# A minibinder at the strands and proline loop of ATP synthase epsilon

A proline, set in a short loop beside a patch of hydrophobic strand residues, was the landmark of this site on the ATP synthase epsilon chain from Aquificota. Variants of a 70-residue helical minibinder were ranked against it, each compared with the best design so far. All structures and effects on binding were computational judgments from a model, not measurements.

Target sequence: MYRLDVVTPTGSVFSGDVYQTVITTADGEIGILENHMLLLTNITPGKLRIEKADGEVKEFAVTYGVLDVRGDKVIALVEEVFELDEINVDNEKQLLEEANQKLQNENLSEEEKEHYEKQRSRSQALLNLASAKV

Starting binder: STKTMVKTLYKFVKSFKENNFEKFDEHIFDIFMDVLDDIKSEELKKEIEKLKELAREVVKKYEEIMKAKQ

The two are predicted to dock like this:
């Protein structure tokens, strides 16, 4: 087992000893066990699954962030974390719809395009997780 | 990409700064700084140093607010 810290700018979501962390990254979904190779990469919106050292499983939805894997500990800095049943489906549908509408405009700046592409991916992932919870 | 990671960490610093420190936690900031120090990029060296300067400004402002509360 190893130490995991999952934090947002406003608080710690999880801190403790774990057996496994499964998280979505820019390179795909990865599972982290004890003595995983060193890794520093981007977190992308998806499910975070934590198997605690006592065998209890916790699951969250996370958005964008940074994952830092070190031999004896793992750090996940994430912009947002939701309990799966706390995802506001109506709000995420509105944000997804807004992003899709904005992205139809081929004259967006690169900054605007990046913003709405990230909004689309974030809200789609959250909606997918909210529907799979059922 | 390292550029995406730097943008993400910039959002963290901005959130710390804009929150007027009501929800600020020194332990969380220490964890953030630990990750920031682990990022290595010759290409983005200037951007990383600018982010570290902004993070130091957060610490300074936090200390000023904490002194005013004492």
């Amino acid at each position: 087992m190893y130490r995991l810290d999952v934090v947002t700018p406003t608080g710690s979501v999880f801190s403790g000893d774990v057996y496994q962390t499964v998280i979505t990254t820019a390179d795909g979904e990865i599972g982290i066990l004890e003595n995983h190779m060193l890794l520093l990469t981007n977190i992308t919106p998806g499910k975070l699954r934590i198997e605690k050292a006592d065998g209890e499983v916790k699951e969250f939805a996370v958005t964008y962030g940074v994952l830092d894997v070190r031999g004896d500990k793992v750090i996940a800095l994430v912009e947002e974390v939701f309990e799966l049943d706390e995802i506001n489906v109506d709000n995420e549908k509105q944000l997804l719809e807004e992003a899709n509408q904005k992205l139809q405009n081929e004259n967006l700046s690169e900054e605007e395009k990046e913003h709405y592409e990230k909004q689309r991916s974030r809200s789609q992932a959250l909606l997918n997780l909210a529907s799979a919870k059922v | 990409s390292t550029k995406t990671m730097v943008k993400t960490l910039y959002k963290f610093v901005k959130s710390f700064k804009e929150n007027n420190f009501e929800k600020f936690d020194e332990h969380i900031f220490d964890i953030f700084m630990d990750v920031l120090d682990d990022i290595k990029s010759e290409e983005l060296k200037k951007e990383i140093e600018k982010l570290k300067e902004l993070a130091r400004e957060v610490v300074k402002k936090y200390e000023e607010i904490m002194k005013a509360k004492q």

The binder's first helix ran from the target's Asn42 past Val66 to the proline, Pro9. Its second helix covered the target's Val7, Ile75 and Leu77, near a charged rim formed by Asp5, Asp68, Arg70 and Lys73.

## The strand surface and its charged rim

Round 1 tried M5V+I28Q. Binder Met5 had rested on target Leu40, Thr41 and Val66, and binder Ile28 on Val7, Gly11 and Ser12. Predicted binding was weaker, so the starting design stayed. The valine fell short of target Leu40, while the glutamine left Ser12 and hydrogen-bonded to the target's Thr8 backbone. Lost nonpolar contact may have outweighed that bond.

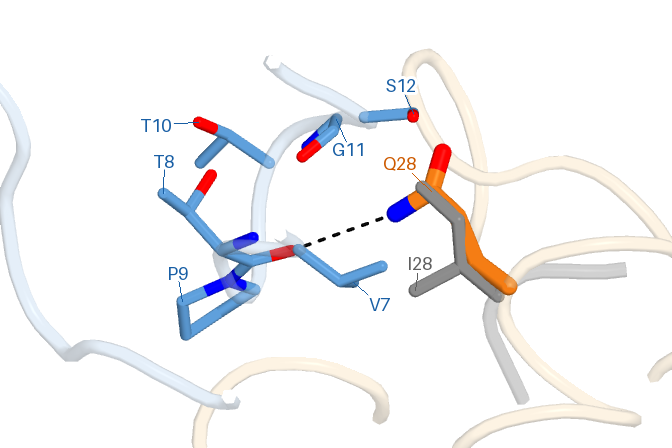
I28Q beside target Val7, Thr8, Gly11 and Ser12, with the old side chain gray, the new one orange and target residues blue. Throughout, dashed lines are the polar contacts of just the one model drawn; the description keeps to bonds found in a majority of the models.

In round 2, S15M+D38K replaced a serine touching target Pro9 and an aspartate that paired with target Arg70 but lay near the like-charged Asp68. The variant was predicted to bind better and became the best design so far. Methionine still touched Pro9, perhaps covering its ring more fully. Lysine, however, traded the salt bridge for a like-charge contact with Arg70, so the contacts did not readily explain the gain.

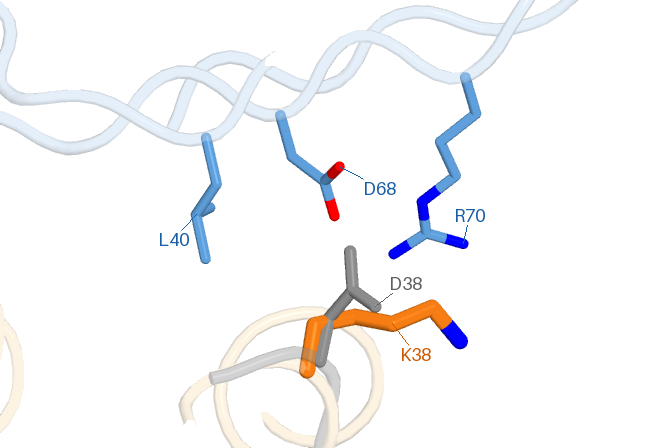
D38K with target Leu40, Asp68 and Arg70.

Round 3, M15S+I31L+K38D+V59Y, reversed both of those substitutions and added two more. Binder Ile31 had touched target Asp5, Val7 and Ile75, whereas Val59, in the third helix, had no steady partner. Predicted binding was stronger, and this design was carried forward. Leu31 met target Asp5, Lys73 and Ile75, Asp38 regained its salt bridge, and binder Phe12, Phe16 and Asn20 added contacts in and beside the proline loop. Leucine may have let the helices settle more closely, though an indirect effect of Tyr59 was also possible.

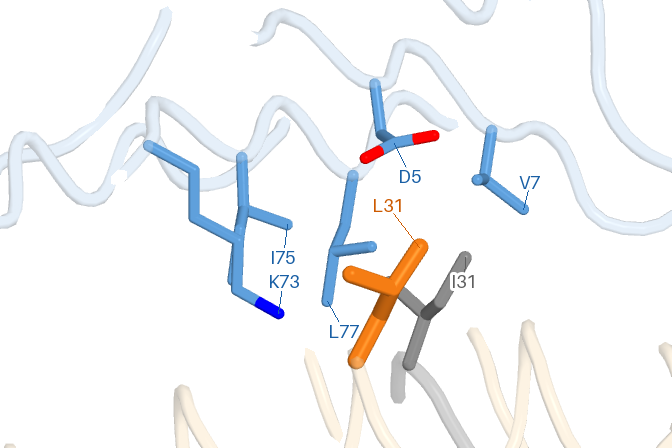
I31L among target Asp5, Val7, Lys73, Ile75 and Leu77.

Round 4 combined M5I+T8L+N20S+L31A. Binder Met5 had lain by target Leu40, Thr8 over Gly65 and Val66, and Leu31 across Asp5, Lys73 and Ile75, while Asn20 had bonded to the Pro9 backbone. The set was expected to hurt and was dropped. The first three replacements kept those contacts, with Leu8 also reaching target Glu79, but Ala31 touched only Ile75. A methyl group was plausibly too little to fill that space.

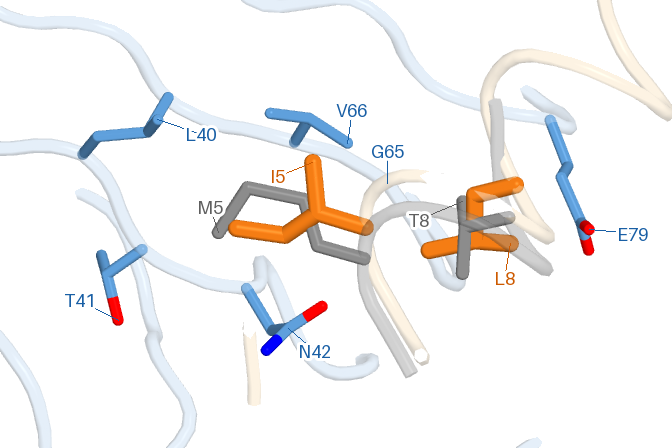
M5I+T8L with target Leu40, Thr41, Gly65, Val66 and Glu79.

## The proline loop and its neighboring strands

Round 5 introduced K11H+F12W+H27N+D38E. Binder Phe12 had nestled among target Val7, Thr8, Pro9, Leu77 and Val78. Binder Lys11 and Asp38 had formed salt bridges to Glu79 and Arg70, and His27 a hydrogen bond to Asp5. By the model, this variant was less likely to bind. Tryptophan added a hydrogen bond to the target's Val78 backbone, but those earlier polar links disappeared. Either their loss or the bulk of the indole could have been responsible.

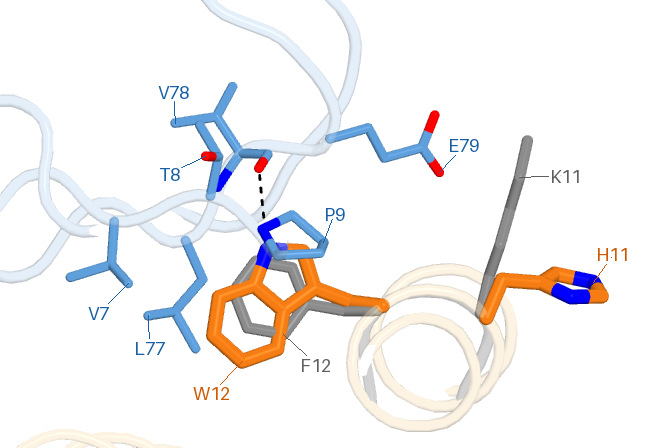
F12W+K11H near target Pro9, Leu77, Val78 and Glu79.

In round 6, L9N+L31F replaced one leucine touching target Val66 and another touching Asp5, Lys73 and Ile75. Predicted binding was far weaker. Asn9 only grazed target Val66 and Leu77, Phe31 exchanged target Lys73 for Val7, and binder Asn20 and His27 lost their hydrogen bonds. An amide in greasy surroundings is costly to strip of water, and the ring may also have nudged the second helix aside.

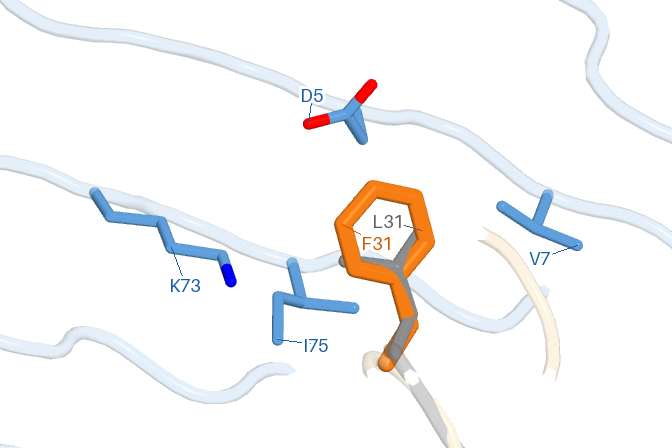
L31F with target Asp5, Val7, Lys73 and Ile75.

Round 7 tested F16L+I28Y. Binder Phe16 had covered target Thr8 and Pro9, and Ile28 had met target Val7 and Gly11. The pair was predicted to bind worse. Leu16 retained only Pro9, while Tyr28 kept its predecessor's partners and bonded to the target's Thr8 backbone. As with glutamine in round 1, that bond apparently could not offset the accompanying costs, here perhaps reduced coverage of the loop.

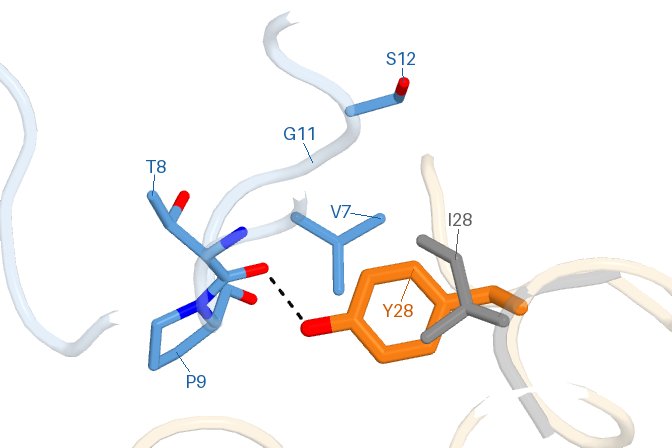
I28Y beside target Val7, Thr8, Pro9, Gly11 and Ser12.

Round 8, F21P+L51I, altered a binder loop and the third helix, at positions with no steady target contact. The variant was predicted to bind better and became the best design so far. Neither new residue made a lasting contact either, so the interface offered no explanation. Proline restricts the backbone and might have steadied the loop next to binder Asn20, or isoleucine might have adjusted the binder's internal packing.

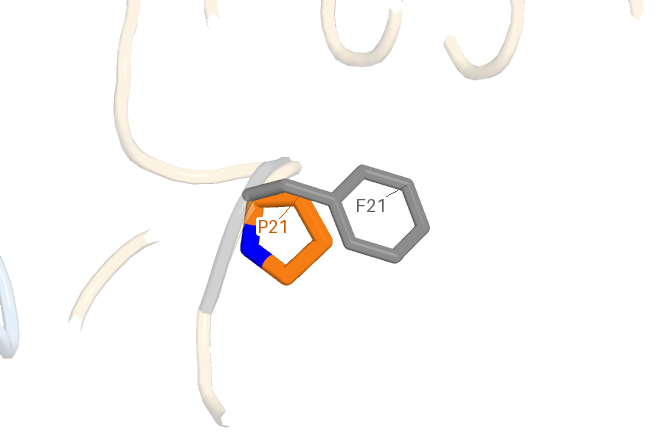
F21P, with no target residue near enough to be drawn.

## Along the paired helices

Round 9 brought M5I+S15R. Binder Met5 had touched target Leu40, Thr41 and Val66, with a backbone hydrogen bond to Asn42, and binder Ser15 had adjoined Pro9. Predicted binding was about the same, and the round 8 design stayed. Ile5 kept the packing without the hydrogen bond, while Arg15 remained on target Pro9 and bonded to the Glu79 backbone. Both positions seemed tolerant, although a loss and a gain could have cancelled.

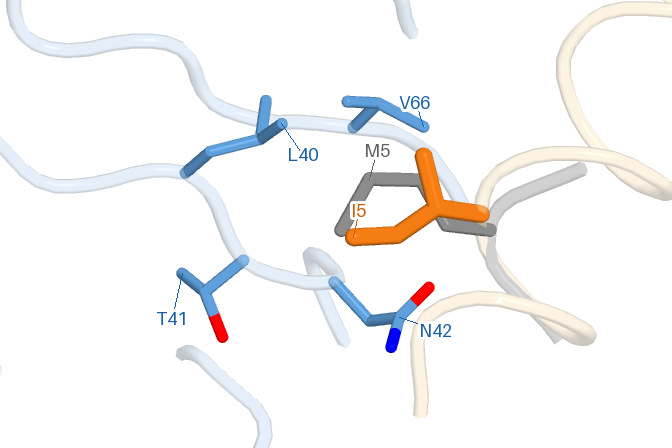
M5I against target Leu40, Thr41, Asn42 and Val66.

In round 10, F16V+V35F exchanged the ring over target Thr8 and Pro9 with the valine over target Asp68, Ile75 and Leu77. The variant was far less likely to bind, by the model. Val16 reached only Pro9, and Phe35 left Ile75 to spread toward target Leu40, Val66 and Leu67. Binder Asn20 also lost its hydrogen bond. The swap probably left the loop underfilled while crowding the strands.

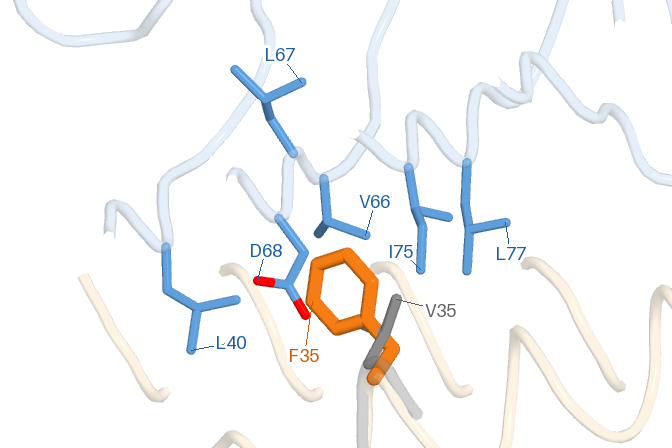
V35F among target Leu40, Val66, Leu67, Asp68, Ile75 and Leu77.

Round 11 tried F12Y+K23M. Binder Phe12 had sat between the proline loop and target Leu77 and Val78, and Lys23 had leaned on target Thr10. These substitutions were expected to hurt. Both new residues preserved the packing, and Tyr12 added hydrogen bonds to the backbone of target Val7 and Thr8. The contacts did not account for the decline, though burying a hydroxyl may have cost more than those bonds returned.

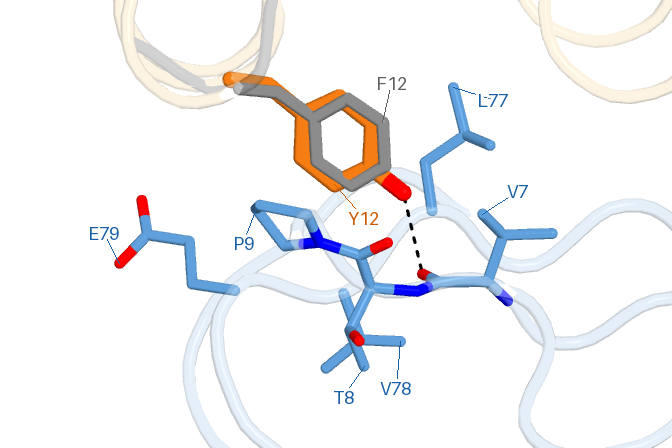
F12Y with target Val7, Thr8, Pro9, Leu77 and Val78.

Round 12 combined T8I+F12M+N20S+I39L. Binder Thr8 had touched target Gly65 and Val66, Phe12 had filled the space beside Pro9, Asn20 had bonded to that proline's backbone, and Ile39 had met Leu40. Predicted binding was essentially unchanged, and the set was not kept. Ile8 additionally reached target Tyr64 and Glu79, Met12 retained all the ring's partners except Val7, and the other replacements preserved their contacts. Flexible, nonpolar methionine appeared a more acceptable stand-in for phenylalanine than the larger tyrosine or tryptophan.

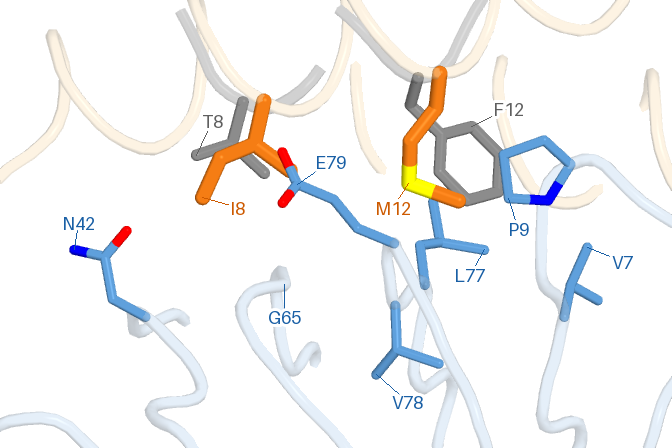
F12M+T8I near target Val7, Pro9, Gly65, Leu77 and Glu79.

In round 13, I28V+F32I shortened binder side chains that had touched target Val7 and Gly11, and target Leu77, respectively. The result was a comparable predicted binder and was not adopted. Val28 held only Val7 and Ile32 scarcely reached Leu77, but binder Phe16 picked up target Val7 and Gly11. That ring may have compensated for the trimming.

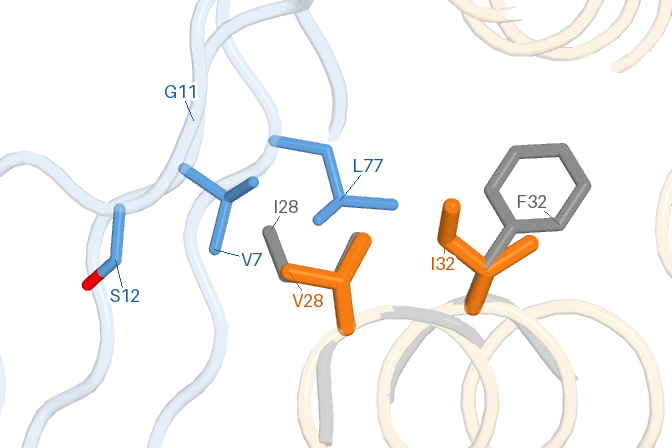
I28V+F32I with target Val7, Gly11, Ser12 and Leu77.

## The flanks near the target's Glu79 and Asp5

Round 14 tested T8S+S15D, where binder Thr8 had covered target Gly65 and Val66 and binder Ser15 had touched Pro9. The pair was expected neither to help nor to hurt, leaving the best design so far in place. Ser8 merely brushed target Val66, Asp15 stayed against the proline, and binder Lys11 lost its salt bridge to Glu79. The lost contacts probably contributed little.

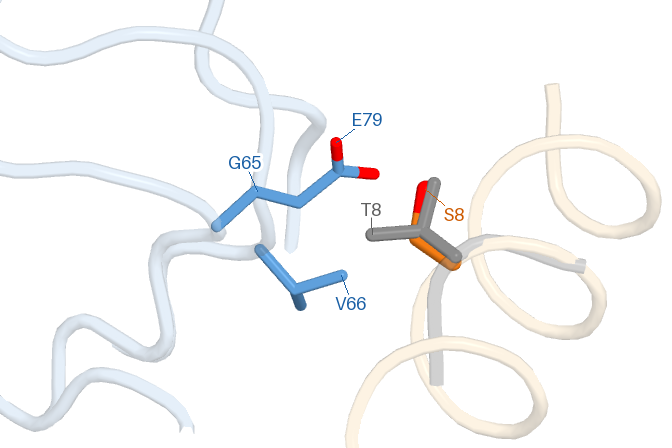
T8S beside target Gly65, Val66 and Glu79.

Round 15 introduced K7Y+K11Y+K23N+F32V. Binder Lys7 and Lys11 had paired with target Glu114 and Glu79, while Lys23 and Phe32 had touched target Thr10 and Leu77. Predicted binding hardly moved, and nothing was carried forward. Neither tyrosine found a steady partner and Val32 only skimmed Leu77, but Asn23 hydrogen-bonded to the Thr10 backbone. The lysine salt bridges seemed dispensable, as ion pairs often are when water competes for them.

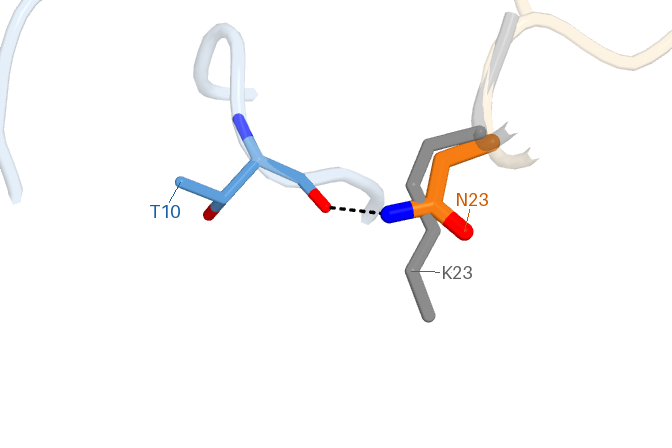
K23N next to target Thr10.

In round 16, M5Y+L31W replaced the methionine lying on target Leu40, Thr41 and Val66 and the leucine lying on target Asp5 and Ile75. This was a far poorer predicted binder. The model could not place it on the target with confidence, so no new contacts could be assigned. Crowding by one or both rings was a reasonable inference, in line with the Phe31 variant of round 6.

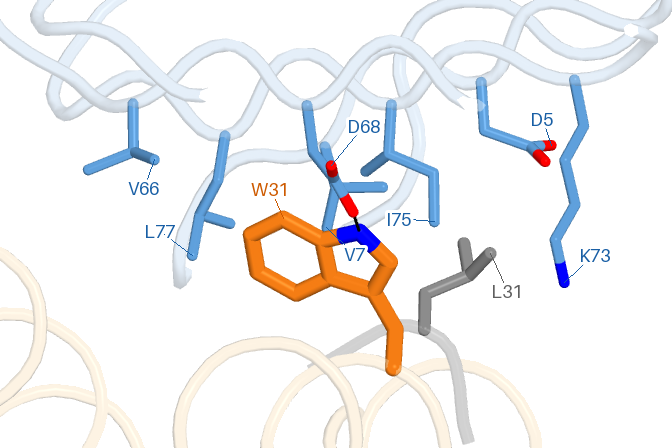
L31W with target Asp5, Val7, Lys73, Ile75 and Leu77.

Round 17 tried H27K+L31V. Binder His27 had hydrogen-bonded to target Asp5, and Leu31 had touched Asp5 and Ile75. The variant was predicted to bind about as well and was not retained. Lys27 formed a salt bridge with Asp5 and a hydrogen bond to the target's Ser15, but approached the target's positive Arg3, while Val31 touched only Ile75. The new attractions may have balanced the repulsion and reduced packing.

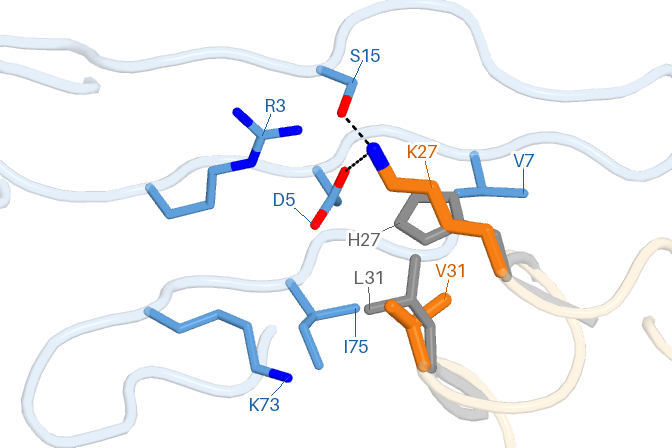
L31V+H27K among target Arg3, Asp5, Ser15 and Ile75.

## The whole interface

The best design overall came from round 8. It differed from the start by F21P+I31L+L51I+V59Y and was predicted to bind far better, with a confidently modelled interface. Of those substitutions, only I31L lay in steady contact with the target.

Final binder: STKTMVKTLYKFVKSFKENNPEKFDEHIFDLFMDVLDDIKSEELKKEIEKIKELAREVYKKYEEIMKAKQ

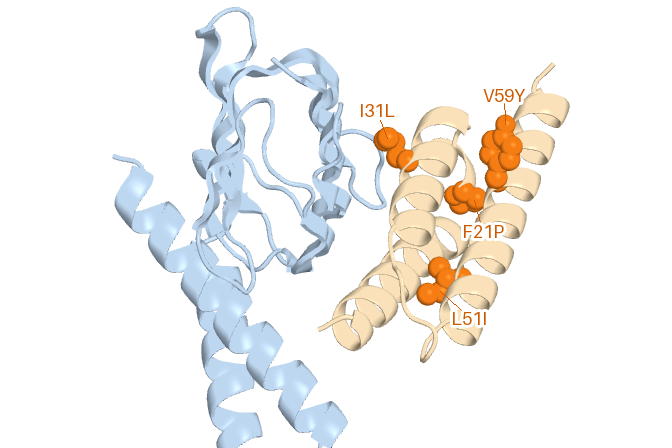
The final complex, with the target pale blue, the binder pale orange and side chains that differ from the start as orange spheres.

The predictions favored a closely fitted hydrophobic face, although substitutions always came in groups and each positional preference remained an inference. Around the target's Pro9, they favored phenylalanine at binder position 16 and phenylalanine or methionine at 12. Over the strands, they favored moderate nonpolar side chains on the binder: methionine or possibly isoleucine at 5, leucine at 9, isoleucine or valine at 28, leucine or valine at 31, and valine at 35.

At the rim, the best design offered His27 to target Asp5, and Asp34 and Asp38 to target Lys73 and Arg70, though no particular salt bridge was shown to be essential. Binder positions 7, 8, 11, 15 and 32 appeared permissive, and Pro21 with Ile51 was favored away from the contact surface.

The changes to avoid, by these predictions, were aromatic bulk at binder positions 5, 31 and 35, alanine at 31, a polar residue at 9, and smaller side chains at 16. Variants that gained backbone hydrogen bonds through larger or more polar residues at 12 or 28 were also predicted to bind worse, suggesting that nonpolar fit mattered more there than an added bond.